# Variants of a minibinder against a nuclear transport factor 2 family protein

The binder covers a largely hydrophobic surface on a bacterial nuclear transport factor 2 family protein. Strands and helices supply its nonpolar side chains, a glycine-rich turn offers exposed backbone, and several arginines lie around the site.

Target sequence: MNAPHERDDAPLAAADAYFDAWRTNRPDDLADVLAPDVRVNGPLGRIDGADRYRAALARIFDLTDRLDLRRRWVEGDDVMTWFDLHPRGGDEPFPVASWLHVENGRVARVDVTFDVGRLLRAGDPRYSTDED

Starting binder, 67 residues: SEPDLTPEQREIARRYPLEVALFRMFFIAANPEAEPSEGYVPGLSEEDQRKLREMAEIARKIDAAAQ

Here is the predicted structure of the unmutated complex.
Amino acid sequence: MNAPHERDDAPLAAADAYFDAWRTNRPDDLADVLAPDVRVNGPLGRIDGADRYRAALARIFDLTDRLDLRRRWVEGDDVMTWFDLHPRGGDEPFPVASWLHVENGRVARVDVTFDVGRLLRAGDPRYSTDED
Amino acid sequence: SEPDLTPEQREIARRYPLEVALFRMFFIAANPEAEPSEGYVPGLSEEDQRKLREMAEIARKIDAAAQ
């Protein structure tokens, strides 16, 4: 059923499905989006495997109020998305850049970057305030 | 089961649940064999290394309780 020109949309469709699963809090939808052996490179380490990444993302999805996409670039099999992750509960948005590489219609690699300093400030006792 | 967090650690987890979850995903899941003292990241200040170790301790306690 493949017309000669339909191949051009596969990376965008995979990225849309990836972020739609997040926006709708449906982590099980990622089973058809991620390659089983997906490699995920984050700022503090690497995760291998769709089951592990999906399980970790399920918690992140549950803590997400909304995603605001700021920009997206598509080149060949690569989709770069810069977005704001708005945490449930009204906290300051968390800027994230995600680079998805698509193979055979599935996300085979994710390179994620964000400000690690924000995670470290959460661990700093000086940022704990009196009961709000 | 409930994680064995100190009162201060519990407040961090309550106040910054997304940050803790991101740390668990990108540090603990990526480094399952690392000990707390092995959370050293080259180039970080000593102060930032201490913050990293605190986040690692929180994350490991949460993982231990979730097994």
């Amino acid at each position: 059923m493949n017309a000669p020109h339909e191949r051009d949309d596969a990376p965008l469709a995979a990225a849309d499905a990836y972020f739609d699963a997040w926006r709708t809090n449906r982590p099980d939808d990622l089973a058809d989006v991620l390659a089983p052996d997906v490699r995920v490179n984050g700022p503090l380490g690497r995760i291998d495997g769709a089951d592990r990444y999906r399980a970790a993302l399920a918690r992140i999805f549950d803590l997400t109020d909304r995603l605001d996409l700021r920009r997206r670039w598509v080149e060949g099999d690569d989709v770069m998305t810069w977005f704001d992750l708005h945490p449930r509960g009204g906290d300051e948005p968390f800027p994230v850049a995600s680079w998805l590489h698509v193979e055979n219609g599935r996300v085979a690699r994710v390179d994620v970057t964000f400000d690690v300093g924000r995670l470290l400030r959460a661990g700093d006792p000086r940022y704990s305030t009196d009961e709000d | 089961s409930e994680p064995d967090l100190t009162p201060e650690q519990r407040e961090i987890a309550r106040r910054y649940p997304l940050e803790v979850a991101l740390f668990r995903m990108f540090f603990i899941a990526a480094n399952p064999e690392a000990e707390p003292s092995e959370g050293y990241v080259p180039g970080l200040s000593e102060e930032d290394q201490r913050k990293l170790r605190e986040m690692a301790e929180i994350a490991r306690k949460i993982d231990a309780a979730a097994q």

Every structure and binding outcome here is computed, and nothing is measured.

At the start, the binder's second helix lays L18, L22, M25 and F26 across the site, while its third helix meets the target around L120 to D124. Each round is compared with the reference, the best design up to that point.

## Round 1: P17M/L22F

P17M/L22F is predicted to be very harmful. In the second helix of the reference, P17 rests on target L63, and L22 lies against target I60 and F94. The variant cannot be placed reliably. Phenylalanine may be too bulky here, or the helix may need its proline, but the two effects cannot be separated.

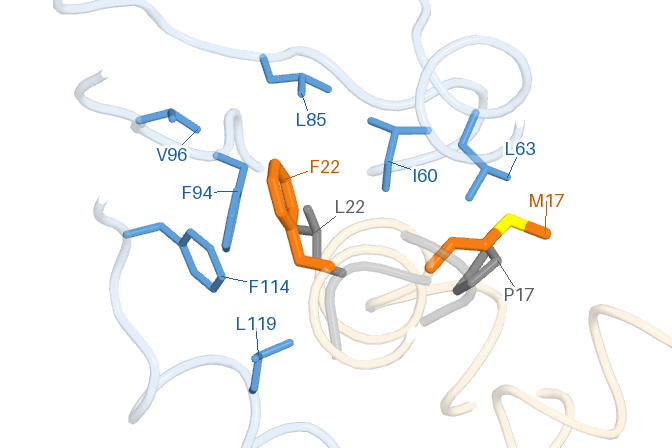
P17M/L22F near target I60, L63 and F94, with old side chains in gray, new ones in orange and target residues in blue. Each close-up shows one of several predicted models, with close polar atoms joined by dashes; the text goes by what most predictions agree on, which may be fewer bonds.

## Round 2: M55I

M55I is predicted to be harmless, without being helpful enough to keep. In the third helix, isoleucine retains methionine's contacts with target A122 and G123 and adds target L120. In this setting, either hydrophobic side chain seems adequate.

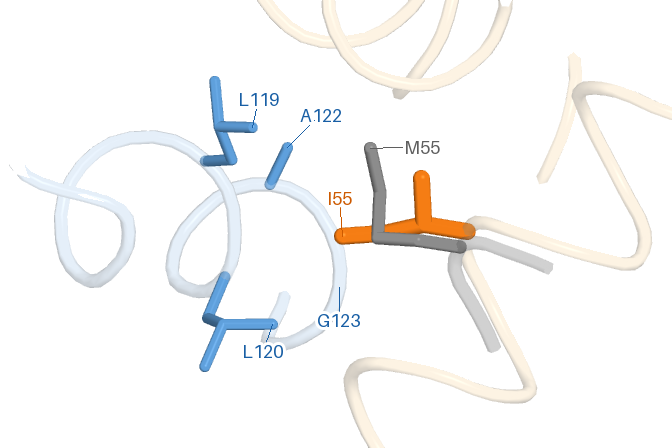
M55I beside target L120, A122 and G123.

## Round 3: A21F/F26L

With A21F/F26L, the modelled interface deteriorates sharply, and no dependable binding position emerges. In the reference, A21 only grazes target R59, I60 and L63, whereas F26 sits against target G42, P43, V112 and F114. Crowding at the first site and underfilling at the second are both plausible causes.

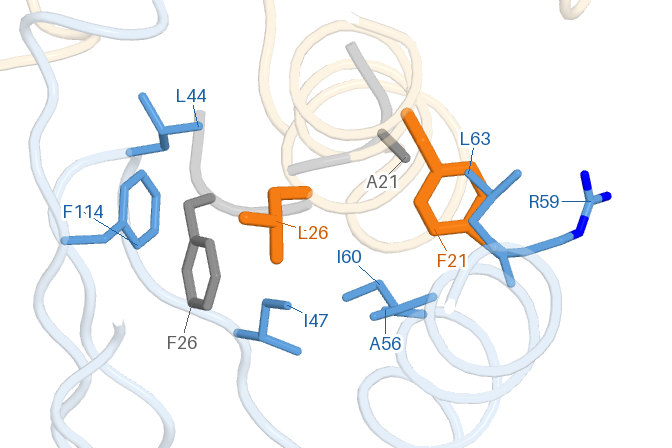
A21F/F26L among target L44, R59, I60, L63 and F114.

## Round 4: A21E/A30G

A21E/A30G is superior by the score and becomes the reference. Where alanine hardly reaches the target, E21 lies along target R59 and L63 and forms a salt bridge with R59. In the loop after the second helix, G30 gives up most of alanine's contact with target G45 and R46. The salt bridge is the tempting explanation, although this round does not isolate it.

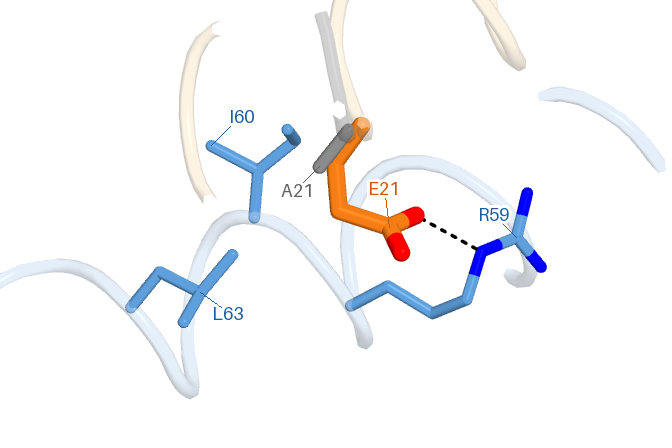
A21E beside target R59, I60 and L63.

## Round 5: K51N

The modelled interface improves with K51N, which is carried forward. In the third helix, lysine pairs with target D124 but also sits close to the positive target R126. Asparagine keeps the contacts with target L120, G123 and D124 while dropping both charge interactions. Relief of the repulsion may outweigh the lost salt bridge.

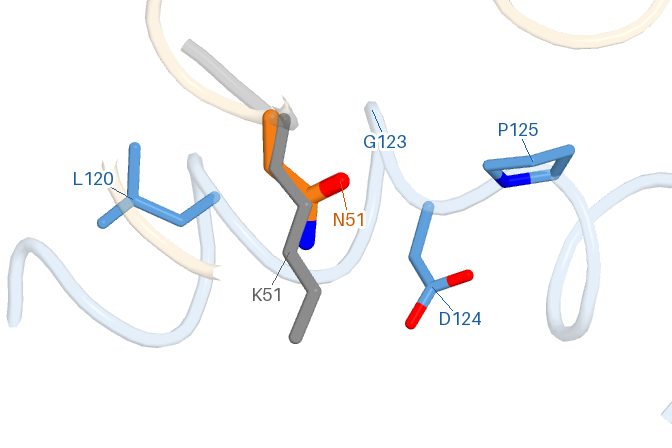
K51N beside target L120, G123 and D124.

## Round 6: D4E/E21M

D4E/E21M is much less likely to bind, by the model. Binder position 4 lies in a loop and has no lasting target contact in either form. M21 still touches target R59 and L63 and adds I60, but cannot form the salt bridge. Losing that charge is the likelier cause.

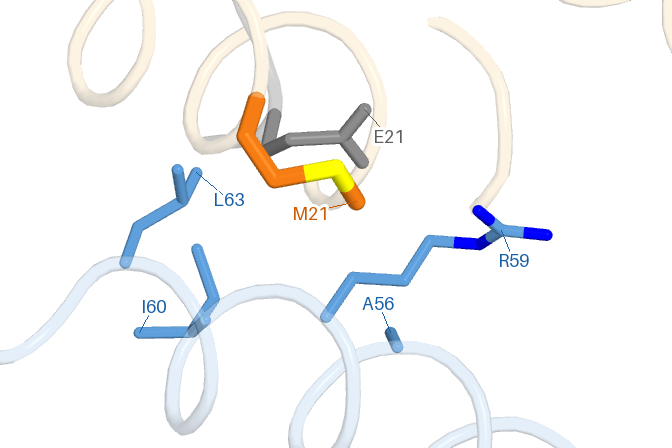
E21M beside target R59, I60 and L63.

## Round 7: A29E

A29E leaves the score about level and is not kept. Alanine in this binder loop only brushes target R46 and R52, while glutamate forms a salt bridge with target R59. Binder E21 already pairs with that arginine in the reference, so a second partner may add little.

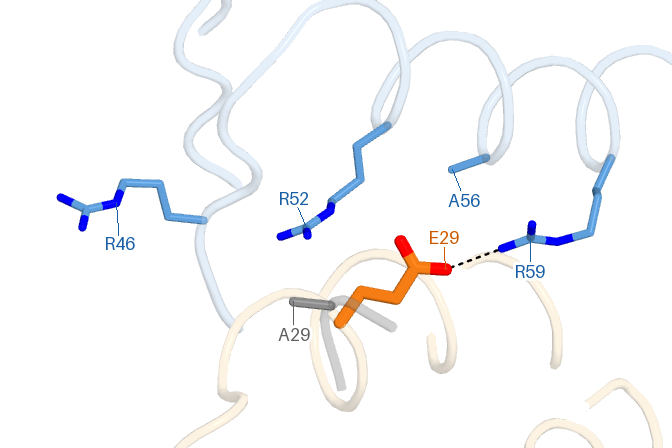
A29E among target R46, R52 and R59.

## Round 8: N51I/M55I

N51I/M55I is far inferior by the score, and its placement on the target is uncertain. In the reference, N51 meets target L120, G123 and D124, and M55 meets target A122 and G123. Since M55I alone is tolerated in round 2, suspicion falls on the nonpolar I51 beside the target's aspartate, or on the combination.

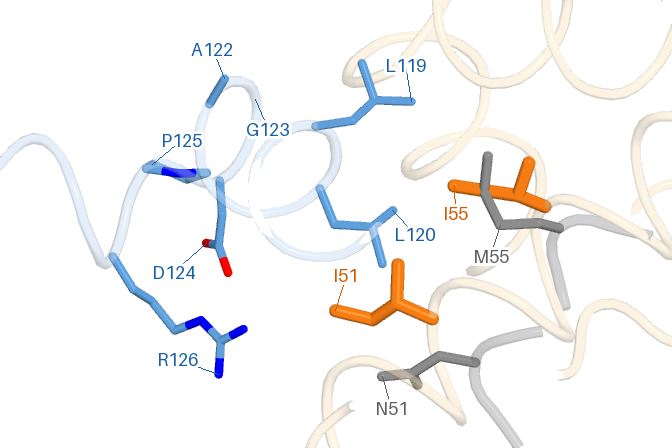
N51I/M55I near target L120, A122, G123 and D124.

## Round 9: E19L/G39L/M55I

The modelled interface improves greatly with E19L/G39L/M55I, and all three swaps enter the reference. In the second helix, E19 touches target R118, L119 and A122, forming a salt bridge with R118; L19 instead settles against target L119 and L120. I55 leaves target A122 and G123 and only skims L120, while loop position 39 makes no consistent contact before or after.

The binder also shifts, and its Y16 gains a hydrogen bond to the backbone of target L120. A leucine facing leucines makes chemical sense, but the gain belongs to the three swaps together.

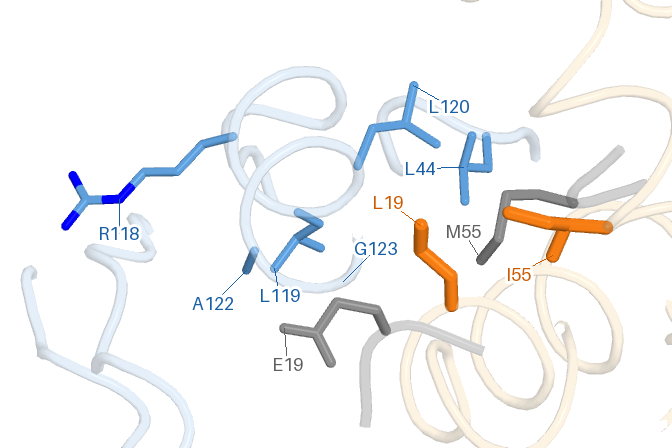
E19L and M55I near target R118, L119, L120 and A122.

## Round 10: E21I

E21I is predicted to do substantial harm. Isoleucine keeps glutamate's contacts with target R59 and L63 and adds I60, but the salt bridge disappears. This single swap supports the reading of round 6: hydrophobic contact apparently cannot replace the pairing with target R59.

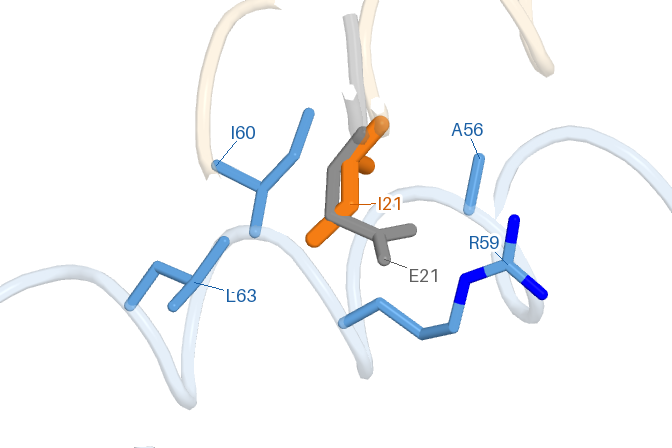
E21I beside target R59, I60 and L63.

## Round 11: F27M/A29M/D48Q

F27M/A29M/D48Q is inferior by the score. Binder position 27 stays at the fringe of target L44. M29 keeps the backbone hydrogen bond to target R52 and adds side-chain contact with R52 and A56. In the third helix, Q48 still touches target L120 but loses the salt bridge to R121. Binder F26 also loses target V112, so no single cause stands out.

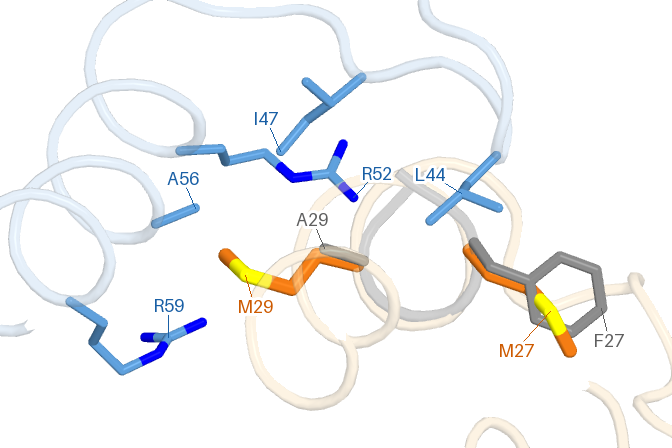
F27M and A29M near target L44, R52 and A56.

## Round 12: L19P/R24L

L19P/R24L makes binding far less likely, by the model. P19 keeps target L119 but loses L120, and binder Y16 loses its hydrogen bonds to the target backbone. L24 removes a like-charge encounter with target R59, along with the contact itself. Proline lacks an amide hydrogen and may distort this part of the second helix.

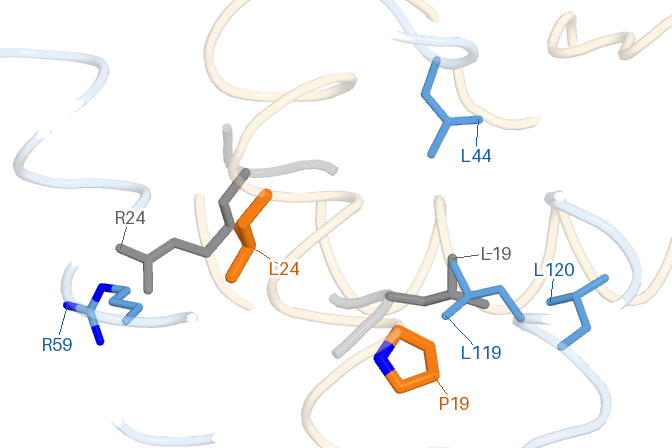
L19P/R24L near target R59, L119 and L120.

## Round 13: E21P/F26Q

The modelled interface deteriorates badly with E21P/F26Q. P21 retains target L63 but loses R59 and the salt bridge. Q26 keeps the backbone pairing with target R46 and adds a hydrogen bond to the backbone of target L44, yet loses contacts that include target V40 and V112. Lost charge, lost aromatic surface and a proline within the helix could all contribute.

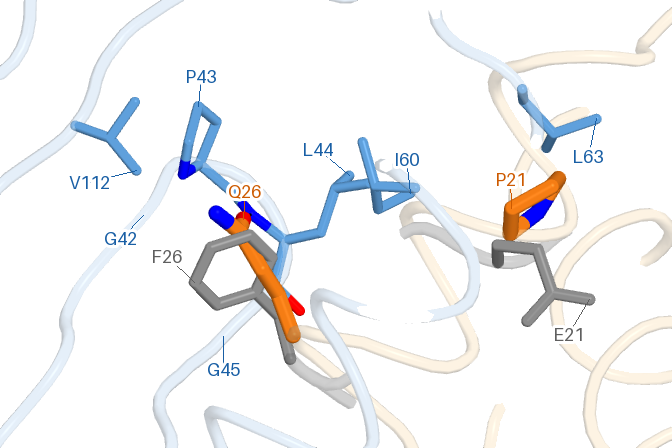
E21P/F26Q among target G42, L44, L63 and V112.

## Round 14: L19I

L19I is predicted to be harmful. Isoleucine touches target L119 and L120 just as leucine does, but binder Y16 loses its contact and hydrogen bond with target L120, and binder R15 leaves target P125. Branching closer to the backbone may disturb the fit of these neighbours.

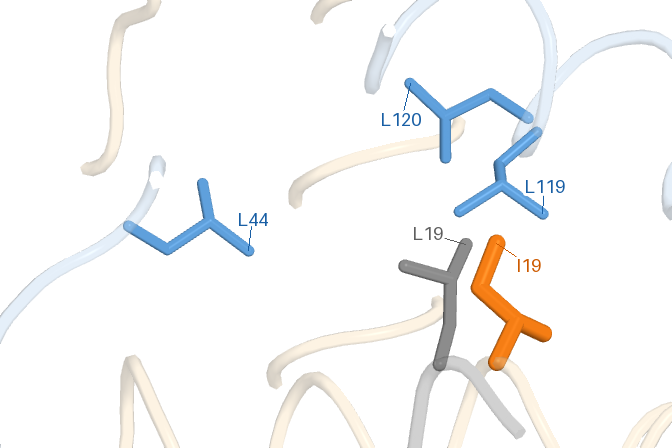
L19I beside target L44, L119 and L120.

## Round 15: E21D

By the score, E21D is markedly inferior. Aspartate preserves the contacts with target R59 and L63, and even the salt bridge, so the local contacts do not explain the result. Farther along, binder F26 loses its backbone hydrogen bond with target R46. Perhaps the shorter acid reaches the arginine only by pulling the helix out of position.

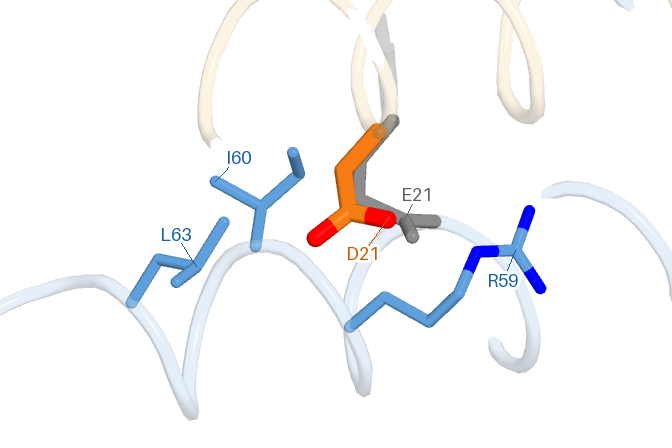
E21D beside target R59, I60 and L63.

## Round 16: F23V/M25F

F23V/M25F is predicted to be helpful and joins the reference. V23 maintains the contact with target L44 using a smaller side chain. M25 reaches target I47, Y53, A56 and L57, whereas F25 lies over A55, A56 and R59 on the target helix. A flat ring may suit the surface those alanines leave open, though neither swap is tested alone.

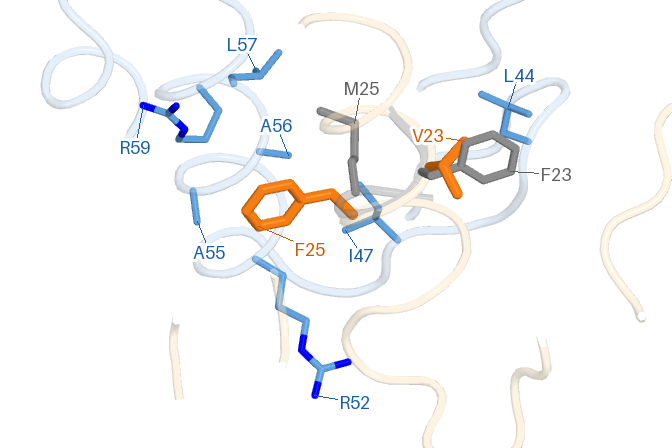
F23V/M25F near target L44, A55, A56 and R59.

## Round 17: F27V/L39V

F27V/L39V makes little difference to the score, so the reference stands. V27 meets target L44 more fully than phenylalanine does, while V39 loses leucine's faint contact with the same residue. Both positions look peripheral. Binder F26 again loses its backbone bond with target R46, which suggests that this loss alone cannot explain round 15.

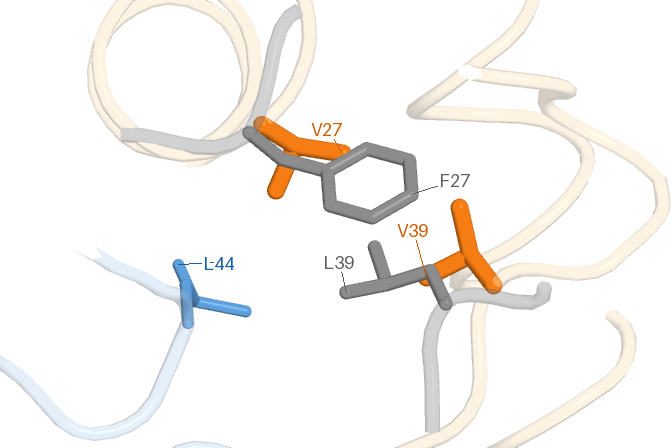
F27V/L39V near target L44.

## Round 18: D48A

D48A is predicted to be neutral and is not carried forward. Alanine gives up the salt bridge with target R121 and most of the contact with target L120. That ion pair appears dispensable here, which also makes it a doubtful sole explanation for round 11.

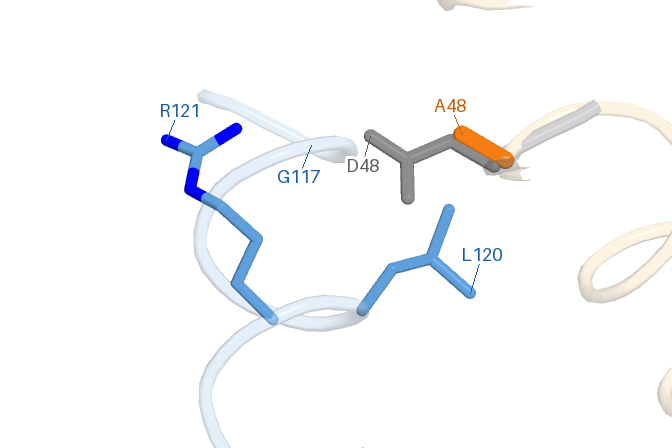
D48A beside target G117, L120 and R121.

## Round 19: P17N/E21R/F27L

With P17N/E21R/F27L, the model finds binding much less likely. N17 leaves target L63 and only grazes D91, and position 27 remains marginal at target L44. R21 keeps target L63 but loses the salt bridge, while binder L18 and L22 both lose target I60. Reversing the charge near target R59 is a likely contributor, given the other swaps at position 21.

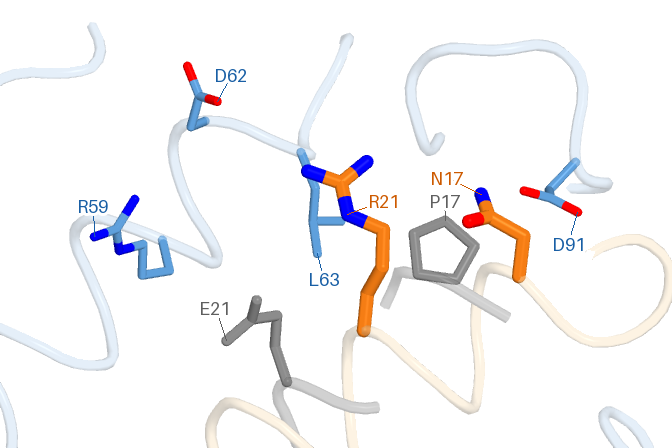
P17N and E21R near target R59, L63 and D91.

## The resulting design

The best design overall comes from round 16 and carries E19L/A21E/F23V/M25F/A30G/G39L/K51N/M55I. It is far superior to the start by the score, and its interface is predicted with confidence.

Final sequence: SEPDLTPEQREIARRYPLLVELVRFFFIAGNPEAEPSELYVPGLSEEDQRNLREIAEIARKIDAAAQ

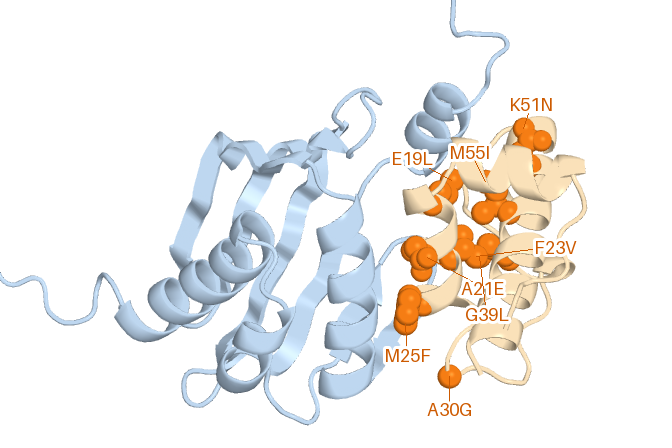
The whole final complex, with the target in pale blue, the binder in pale orange and side chains that differ from the start as orange spheres.

## What this target wants from a binder

The predictions favor an interface carried by the binder's second helix. P17, L18 and L22 cover the hydrophobic patch around target I60 and L63, and F26 lies along the target's V40 to I47 segment, pairing with the backbone of R46. Variants that replace P17, L22 or F26 all fare poorly, although each carries more than one swap. Valine at 23 and phenylalanine at 25 are favored as a pair.

The clearest preferences are glutamate at binder position 21, where both charge and length seem to suit target R59, and leucine at 19, facing target L119 and L120. Nearby, binder Y16 hydrogen-bonds to the target backbone. In the third helix, neutral, polar asparagine is preferred to lysine at 51, at least before the binder shifts. Binder positions 27, 29, 39, 48 and 55 each tolerate some change.

The predictions argue against shortening, neutralizing or reversing the acid at 21, against isoleucine at 19, and against new prolines in the second helix. They also treat salt bridges unequally: removing the one from binder E21 to target R59 is costly, while adding another to that arginine, or removing the one to target R121, changes little.